Designing a minibinder against TsaE

How can a small helical protein grip a surface made mostly of loops, where acidic and basic side chains lie among scattered nonpolar ones? Covering the nonpolar patches can favor association, but charged groups that lose their water need new partners. That is the problem posed by this site on the tRNA threonylcarbamoyladenosine biosynthesis protein TsaE from Alphaproteobacteria.

Target sequence: MTGTTLACTLYSPAQTCDVARALAPRLGAGDVILVSGDVGAGKTHFARCLIQARLIAPEDVPSPTYTLVQTYPVPDGEVWHADLYRVTGPSEIIELGLTDAFDAAICLVEWPDRLGDLAPENALWLDLAMTDRPEMRRMTLRWRDPRWASRLEGLCDG

Starting binder, 91 residues: LSDRELERIYEALIEATWARADEIQERQLEVYERAQERIAELRREGASEEAIEEVMREMERRVGILKREQAEAFSQLAVYKFLLRRVRRRQ

The predicted pose of the binder on its target:
Amino acid sequence: MTGTTLACTLYSPAQTCDVARALAPRLGAGDVILVSGDVGAGKTHFARCLIQARLIAPEDVPSPTYTLVQTYPVPDGEVWHADLYRVTGPSEIIELGLTDAFDAAICLVEWPDRLGDLAPENALWLDLAMTDRPEMRRMTLRWRDPRWASRLEGLCDG
Amino acid sequence: LSDRELERIYEALIEATWARADEIQERQLEVYERAQERIAELRREGASEEAIEEVMREMERRVGILKREQAEAFSQLAVYKFLLRRVRRRQ
Repeated sequence: MTGTTLACTLYSPAQTCDVARALAPRLGAGDVILVSGDVGAGKTHFARCLIQARLIAPEDVPSPTYTLVQTYPVPDGEVWHADLYRVTGPSEIIELGLTDAFDAAICLVEWPDRLGDLAPENALWLDLAMTDRPEMRRMTLRWRDPRWASRLEGLCDG
Repeated sequence: LSDRELERIYEALIEATWARADEIQERQLEVYERAQERIAELRREGASEEAIEEVMREMERRVGILKREQAEAFSQLAVYKFLLRRVRRRQ
């Protein structure tokens, strides 16, 4: 399996949201996106936009930093949004049900380095980096599982 | 030290180390913000792209140092949490 990468420039927070909305309908149960990046780079904004694109009815998508996990019923299952910054060890991740969710739901995980060996091999790694302009971000996508090639087709055209 | 005293010490160390990690995270944001302000100023003055690139390189260097310091704090947390669990199992 040849690993691959994709990079694109997001010129505004609105474009970050546009990318999230474009990706959202291409996802299904078992898809895990591991979201890393610079402080303030828009990780939670990306996740909110993606979740809101999947919801039947609009609802608030609060940051899960203190709750660790928020789940959202969507027409074809669930989306799990996790922020692992405050996680203390692998047993807590398992107790939250997150590892089971990797096989059963769409998962968006912030601070994925906390997962260590629990990180799924088939996940998409998404990094958001600050640039020399305050509105602009560099998004870098990395994967090993071939499922992502088709899901990411055309995503960075712009 | 008694097990109860050790427990209180490890709890305090864990709390302080989280506060330090949070402070380091805030400093990363400050480094980015200051660099972007400096770049905006340089652009208004008509400075070269080389001058802008130098500010970016220094920003990346400083953020890298802060990220390494934060990673050290996370490693120390793992140690304190291990020690706290061991003390609690004895009780």

Every structure here is a prediction, and every verdict on binding is computed from those structures rather than measured.

The binder presents two helices to the site. Each mutant is built on the best design so far and compared with it.

1. Does predicted binding go down after L29D? Yes, sharply, so the binder keeps Leu29. This leucine, on the first helix, only grazes the target's Val39, and with aspartate the complex cannot be modelled reliably. The loss of so light a contact hardly explains the result. More likely, a negative charge is costly beside a nonpolar side chain and near the target's Asp38.

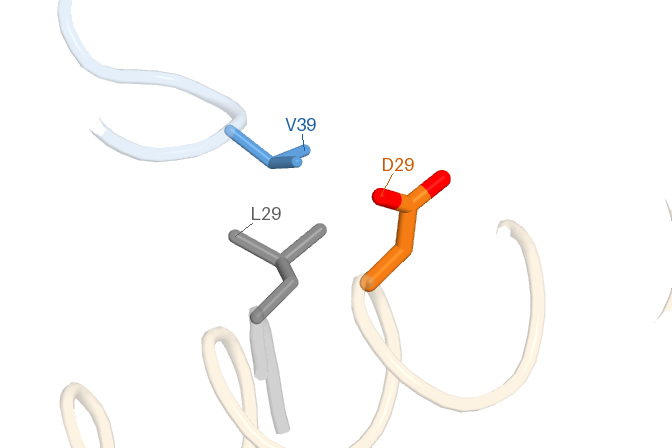
L29D beside the target's Val39, with the old side chain in gray, the new one in orange and target residues in blue. Throughout, dashed lines are the polar contacts of just the one model drawn; the discussion ignores those that don't recur across predictions.

2. How does Q28L stack up against the best design so far? It falls behind in predicted binding, and Gln28 stays. The glutamine, on the first helix, rests against the target's Val39. Leucine might seem a natural partner for valine, yet the mutant has no dependable placement on the target. The contacts leave the reason open.

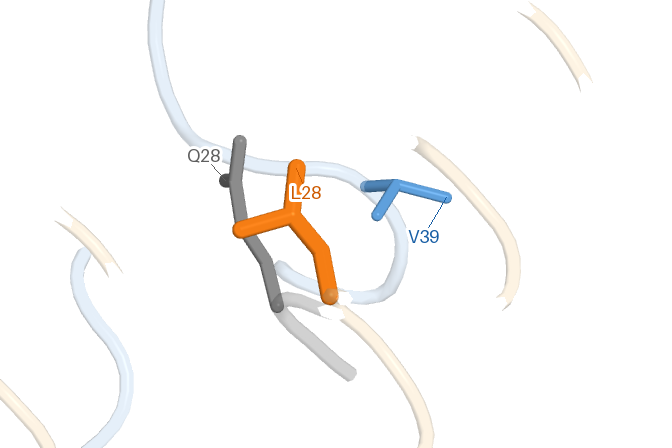
Q28L with the target's Val39.

3. How does the Y32R mutant bind by comparison? It is predicted to bind more tightly and becomes the best design so far. On the first helix, Tyr32 hydrogen-bonds to the target's Asp38 and lies against both that residue and Met130. Arginine keeps the packing and makes a salt bridge to Asp38, a plausible source of the gain. Elsewhere, the binder's Leu29 settles against Val39, while its Asp22 loses a backbone hydrogen bond with the target's Tyr85 and its Phe74 leaves the target's Trp111.

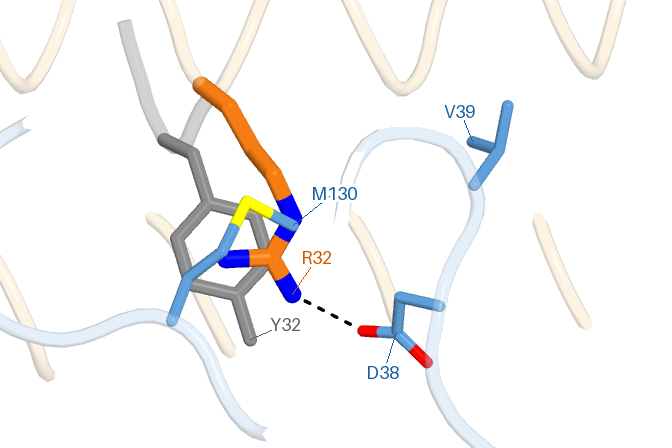
Y32R among the target's Asp38, Val39 and Met130.

4. Does W18F compromise binding? No, it is a predicted improvement and is carried forward. Trp18, on the first helix, touches the target's Tyr85 and Arg86, whereas phenylalanine touches only Arg86. A flat ring suits the face of an arginine, and the smaller one may fit more easily, but the contacts alone do not explain the gain.

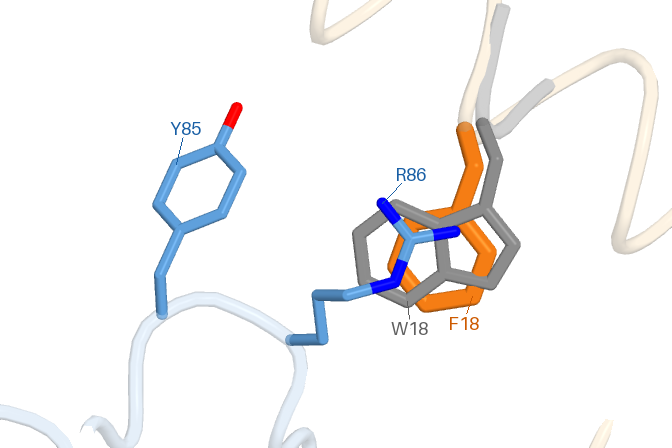
W18F next to the target's Tyr85 and Arg86.

5. After F18L/R32A/E37A, is binding expected to drop? Yes, a long way, and the mutant is set aside. All three changes lie on the first helix. Leu18 still meets the target's Arg86, though without an aromatic ring. Ala32 still reaches Met130 but gives up the packing and salt bridge with Asp38, and position 37 has no lasting contact either way. The binder's Gln25 gains a hydrogen bond to the target's Tyr85, and its Leu77 meets Thr88, without making up the loss. The missing ring and the missing bond to Asp38 are both suspects.

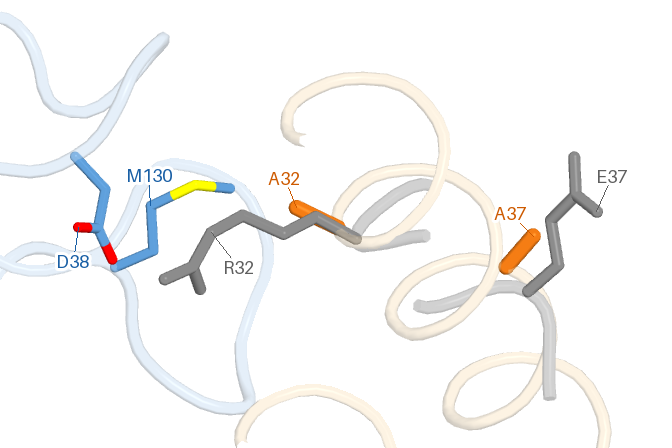
The R32A and E37A changes, with the target's Asp38 and Met130.

6. Where does D22L/F74Y/K81M stand against the best design so far? Far behind in the prediction, so none of it is kept. On the first helix, Asp22 forms a salt bridge with the target's Arg86. On the second, Phe74 nestles among the target's Tyr85, Arg86, Thr88 and Arg114, while Lys81 hydrogen-bonds to the Arg86 backbone, touches Thr88 and pairs with Glu92. The mutant yields no trustworthy complex. Removing two charge pairs is a likely cause, though the added hydroxyl at 74 could also contribute.

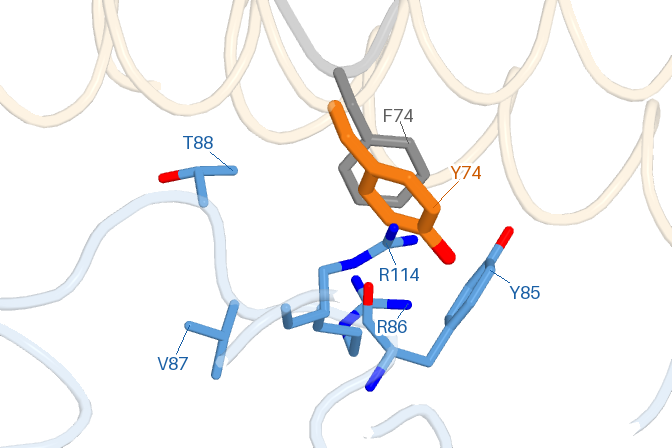
F74Y, with the mutant laid onto the earlier design's pose, near the target's Tyr85, Arg86, Val87, Thr88 and Arg114.

7. How well does R32W/E33Q/I39A hold the target? More tightly, the prediction says, and all three first-helix changes are carried forward. Trp32 trades the salt bridge with the target's Asp38 for a hydrogen bond and lies across Met130 and Thr131. A positive charge is therefore not essential here, and a large side chain that donates a hydrogen bond may be what matters. Position 33 stays clear of the target, and Ala39 only brushes Asp132, which isoleucine pressed against. The binder's Arg43 loses a hydrogen bond to the Asp132 backbone, but its Glu49 no longer sits near that like charge. No one change can be given the credit.

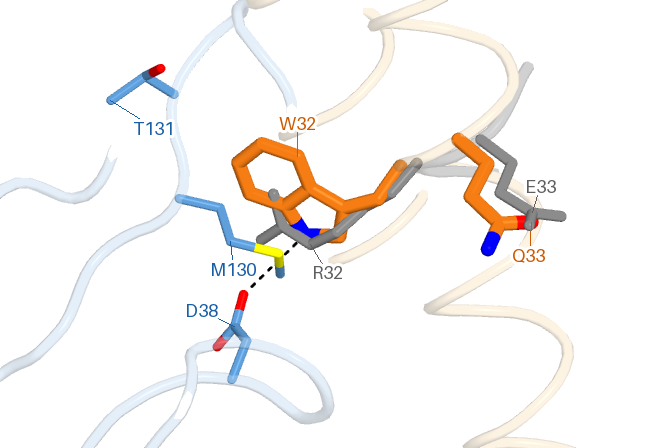
The R32W and E33Q changes, with the target's Asp38, Met130 and Thr131.

8. Does E45Q/I52V/Q91L weaken the interaction? No, its predicted binding roughly matches the best design so far, which stays in place. Positions 45, on the first helix, and 91, at the tail, have no regular contact before or after. On the second helix, valine leans on the target's Asp132 just as Ile52 does. The binder's Glu49 comes near Asp132 again, with no evident net cost.

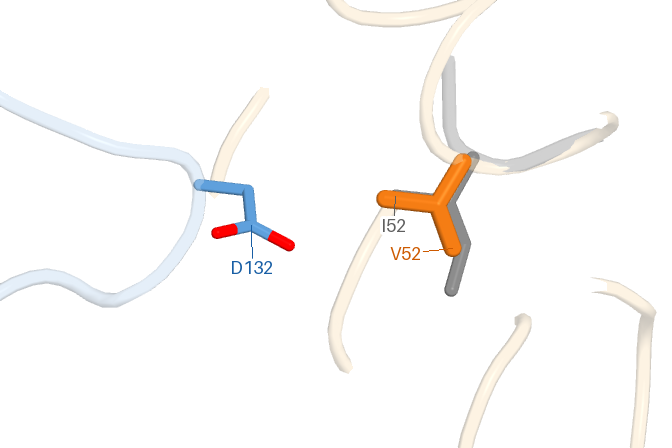
I52V beside the target's Asp132.

9. Does D22G lower the predicted affinity? Yes, greatly, and Asp22 is retained. Glycine loses the salt bridge to the target's Arg86 and merely skims Tyr85. A new hydrogen bond from the binder's Gln25 to Tyr85 does not compensate. This lone change points to the charge pair as an anchor, although glycine may also loosen the first helix.

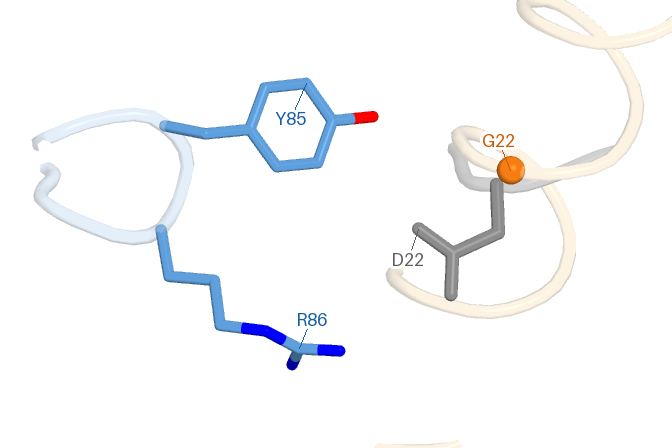
D22G with the target's Tyr85 and Arg86.

10. How does F18Y/D22M/F74W compare? Its computed binding trails far behind, and it is dropped. The binder's Phe18 and Asp22 both engage the target's Arg86, and its Phe74 sits against Tyr85, Arg86 and Thr88. With two larger rings and an uncharged residue at 22, no convincing complex emerges. Losing aspartate could be enough, as D22G suggests, so the rings cannot be judged separately.

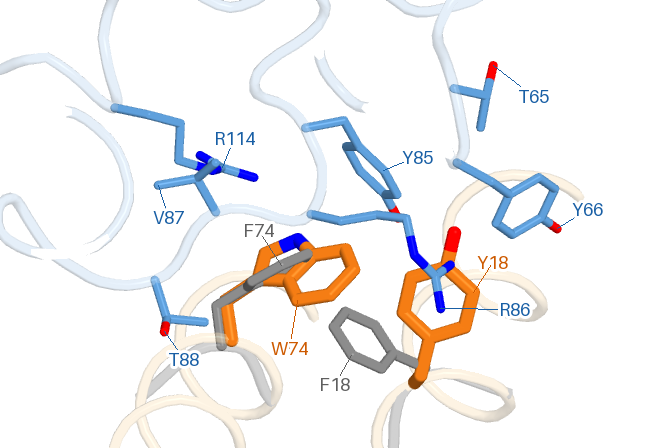
The F74W and F18Y changes, with the mutant laid onto the earlier design's pose, near target residues including Tyr85, Arg86, Thr88 and Arg114.

11. What does V87A do to binding? The mutant is predicted to bind about as well as the best design so far, which keeps its valine. The binder's position 87 lies late in the second helix, and neither side chain has a sustained contact with the target, which probably explains the indifference.

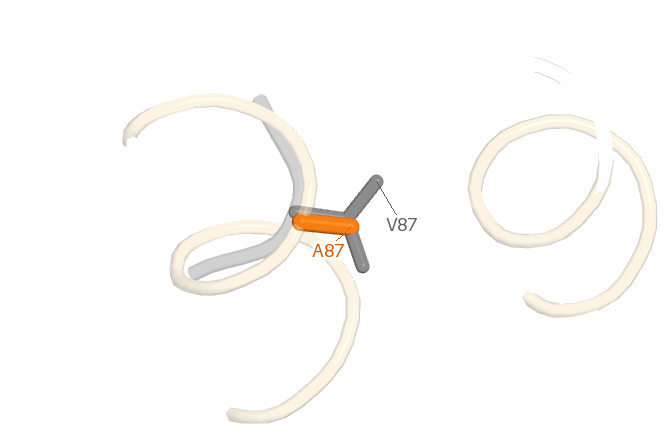
V87A, with no target residue close enough to draw.

12. Is R44A a setback for binding? No, the two designs are about even in the prediction, and Arg44 stays. Neither arginine nor alanine at this first-helix position engages the target consistently. The binder's Lys81 adds some packing against the target's Glu92, to no clear benefit.

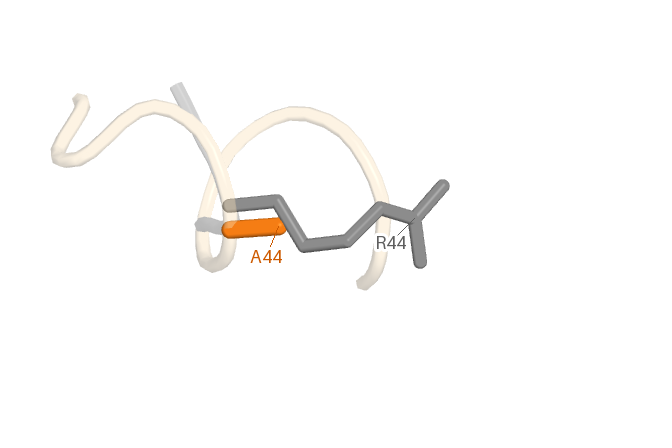
R44A, with no target residue near enough to show.

13. Does modelled binding fall with S75G? No, it stays roughly level, and the change is not adopted. Although it adjoins the binder's Phe74 on the second helix, position 75 makes no persistent target contact as serine or glycine. Glycine thus seems tolerated here, unlike at position 22.

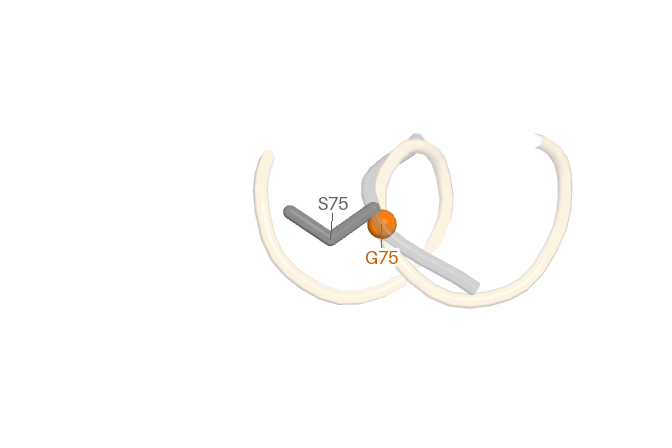
S75G, with no target residue within drawing range.

14. How does F18Q/R43D/M56Y measure up? It is predicted to be far weaker and is discarded, with no reliable arrangement on the target. Gln18 removes the ring that covers the target's Arg86. Asp43 puts a negative charge where the first helix's arginine pairs with the target's Asp132, and Tyr56 adds bulk where the second helix's methionine touches that same aspartate. Repulsion is plausible, but any of the three could be responsible.

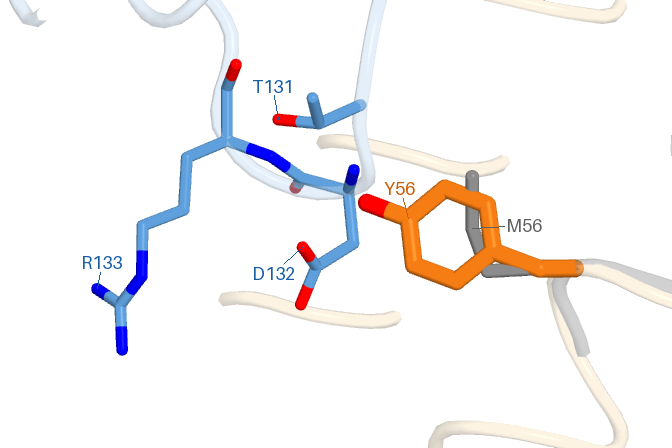
M56Y, with the mutant laid onto the earlier design's pose, beside the target's Thr131, Asp132 and Arg133.

15. How tightly is F18H/Q25N/V63I expected to bind? Much more weakly, so it is not kept. The binder's Phe18 lies on the target's Arg86, its Gln25 spans Val39 and Tyr85, and its Val63, on the second helix, lightly touches Asp38. The mutant's placement is too uncertain to read new contacts from. Histidine is more polar than phenylalanine and asparagine has less reach than glutamine, so either may disturb the packing, but the effects cannot be separated.

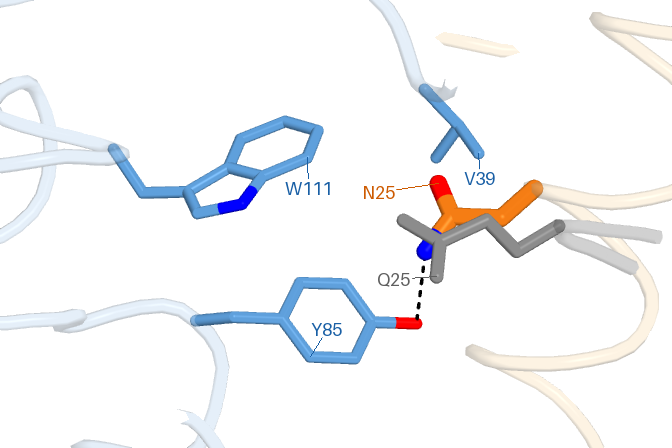
Q25N among the target's Val39, Tyr85 and Trp111.

16. Does R43K compromise binding? Yes, it is predicted to, and Arg43 stays. Lysine keeps the salt bridge from the first helix to the target's Asp132 but no longer lies against Arg133. The binder's Gln25 also gains a hydrogen bond to the target's Tyr85. Arginines can stack their flat ends despite their like charges, so shape may count here along with charge.

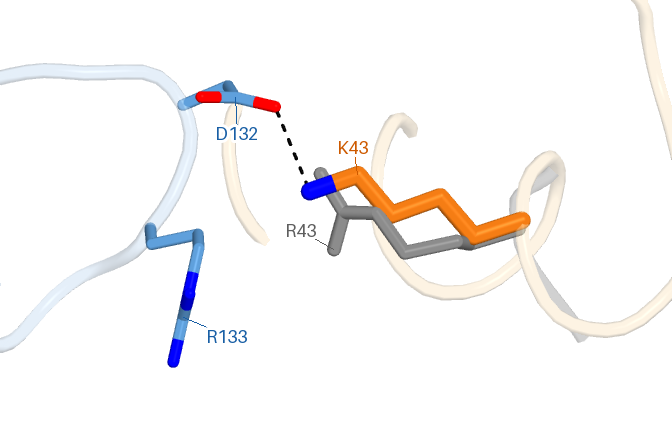
R43K with the target's Asp132 and Arg133.

The best design overall is the seventh mutant, which differs from the start by W18F/Y32W/E33Q/I39A. Its interface is modelled with confidence, and its predicted binding is far better than the starting binder's.

Final sequence: LSDRELERIYEALIEATFARADEIQERQLEVWQRAQERAAELRREGASEEAIEEVMREMERRVGILKREQAEAFSQLAVYKFLLRRVRRRQ

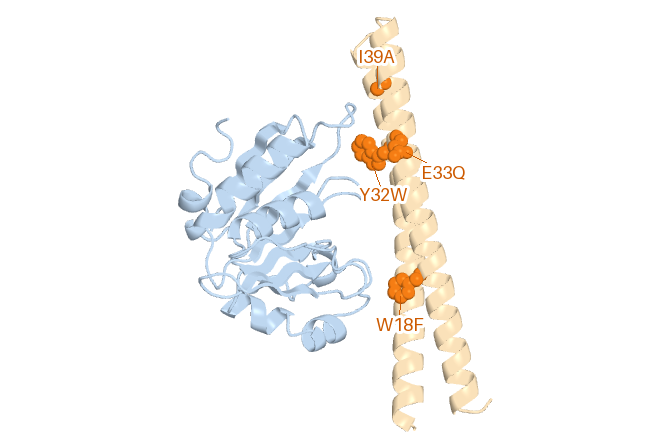
The whole final complex, with the target in pale blue, the binder in pale orange and side chains that differ from the start as orange spheres.

So what does this target want from a binder? Around the target's Arg86, the predictions favor an aspartate at binder position 22 and phenylalanine over tryptophan at 18. The binder's Phe74 and Lys81 complete that patch, with its Arg85 pairing with the target's Glu95, though none of these three is tested alone. At the target's Asp38 and Met130, the predictions favor a large hydrogen-bond donor at position 32, tryptophan or arginine, with the binder's Lys67 supplying a salt bridge to Asp38. At the target's Asp132 and Arg133, they prefer arginine to lysine at 43.

They argue against removing the acid at 22, placing one at 29, or swapping Gln28 for leucine. Single changes away from the interface, at binder positions 44, 75 and 87, make little predicted difference.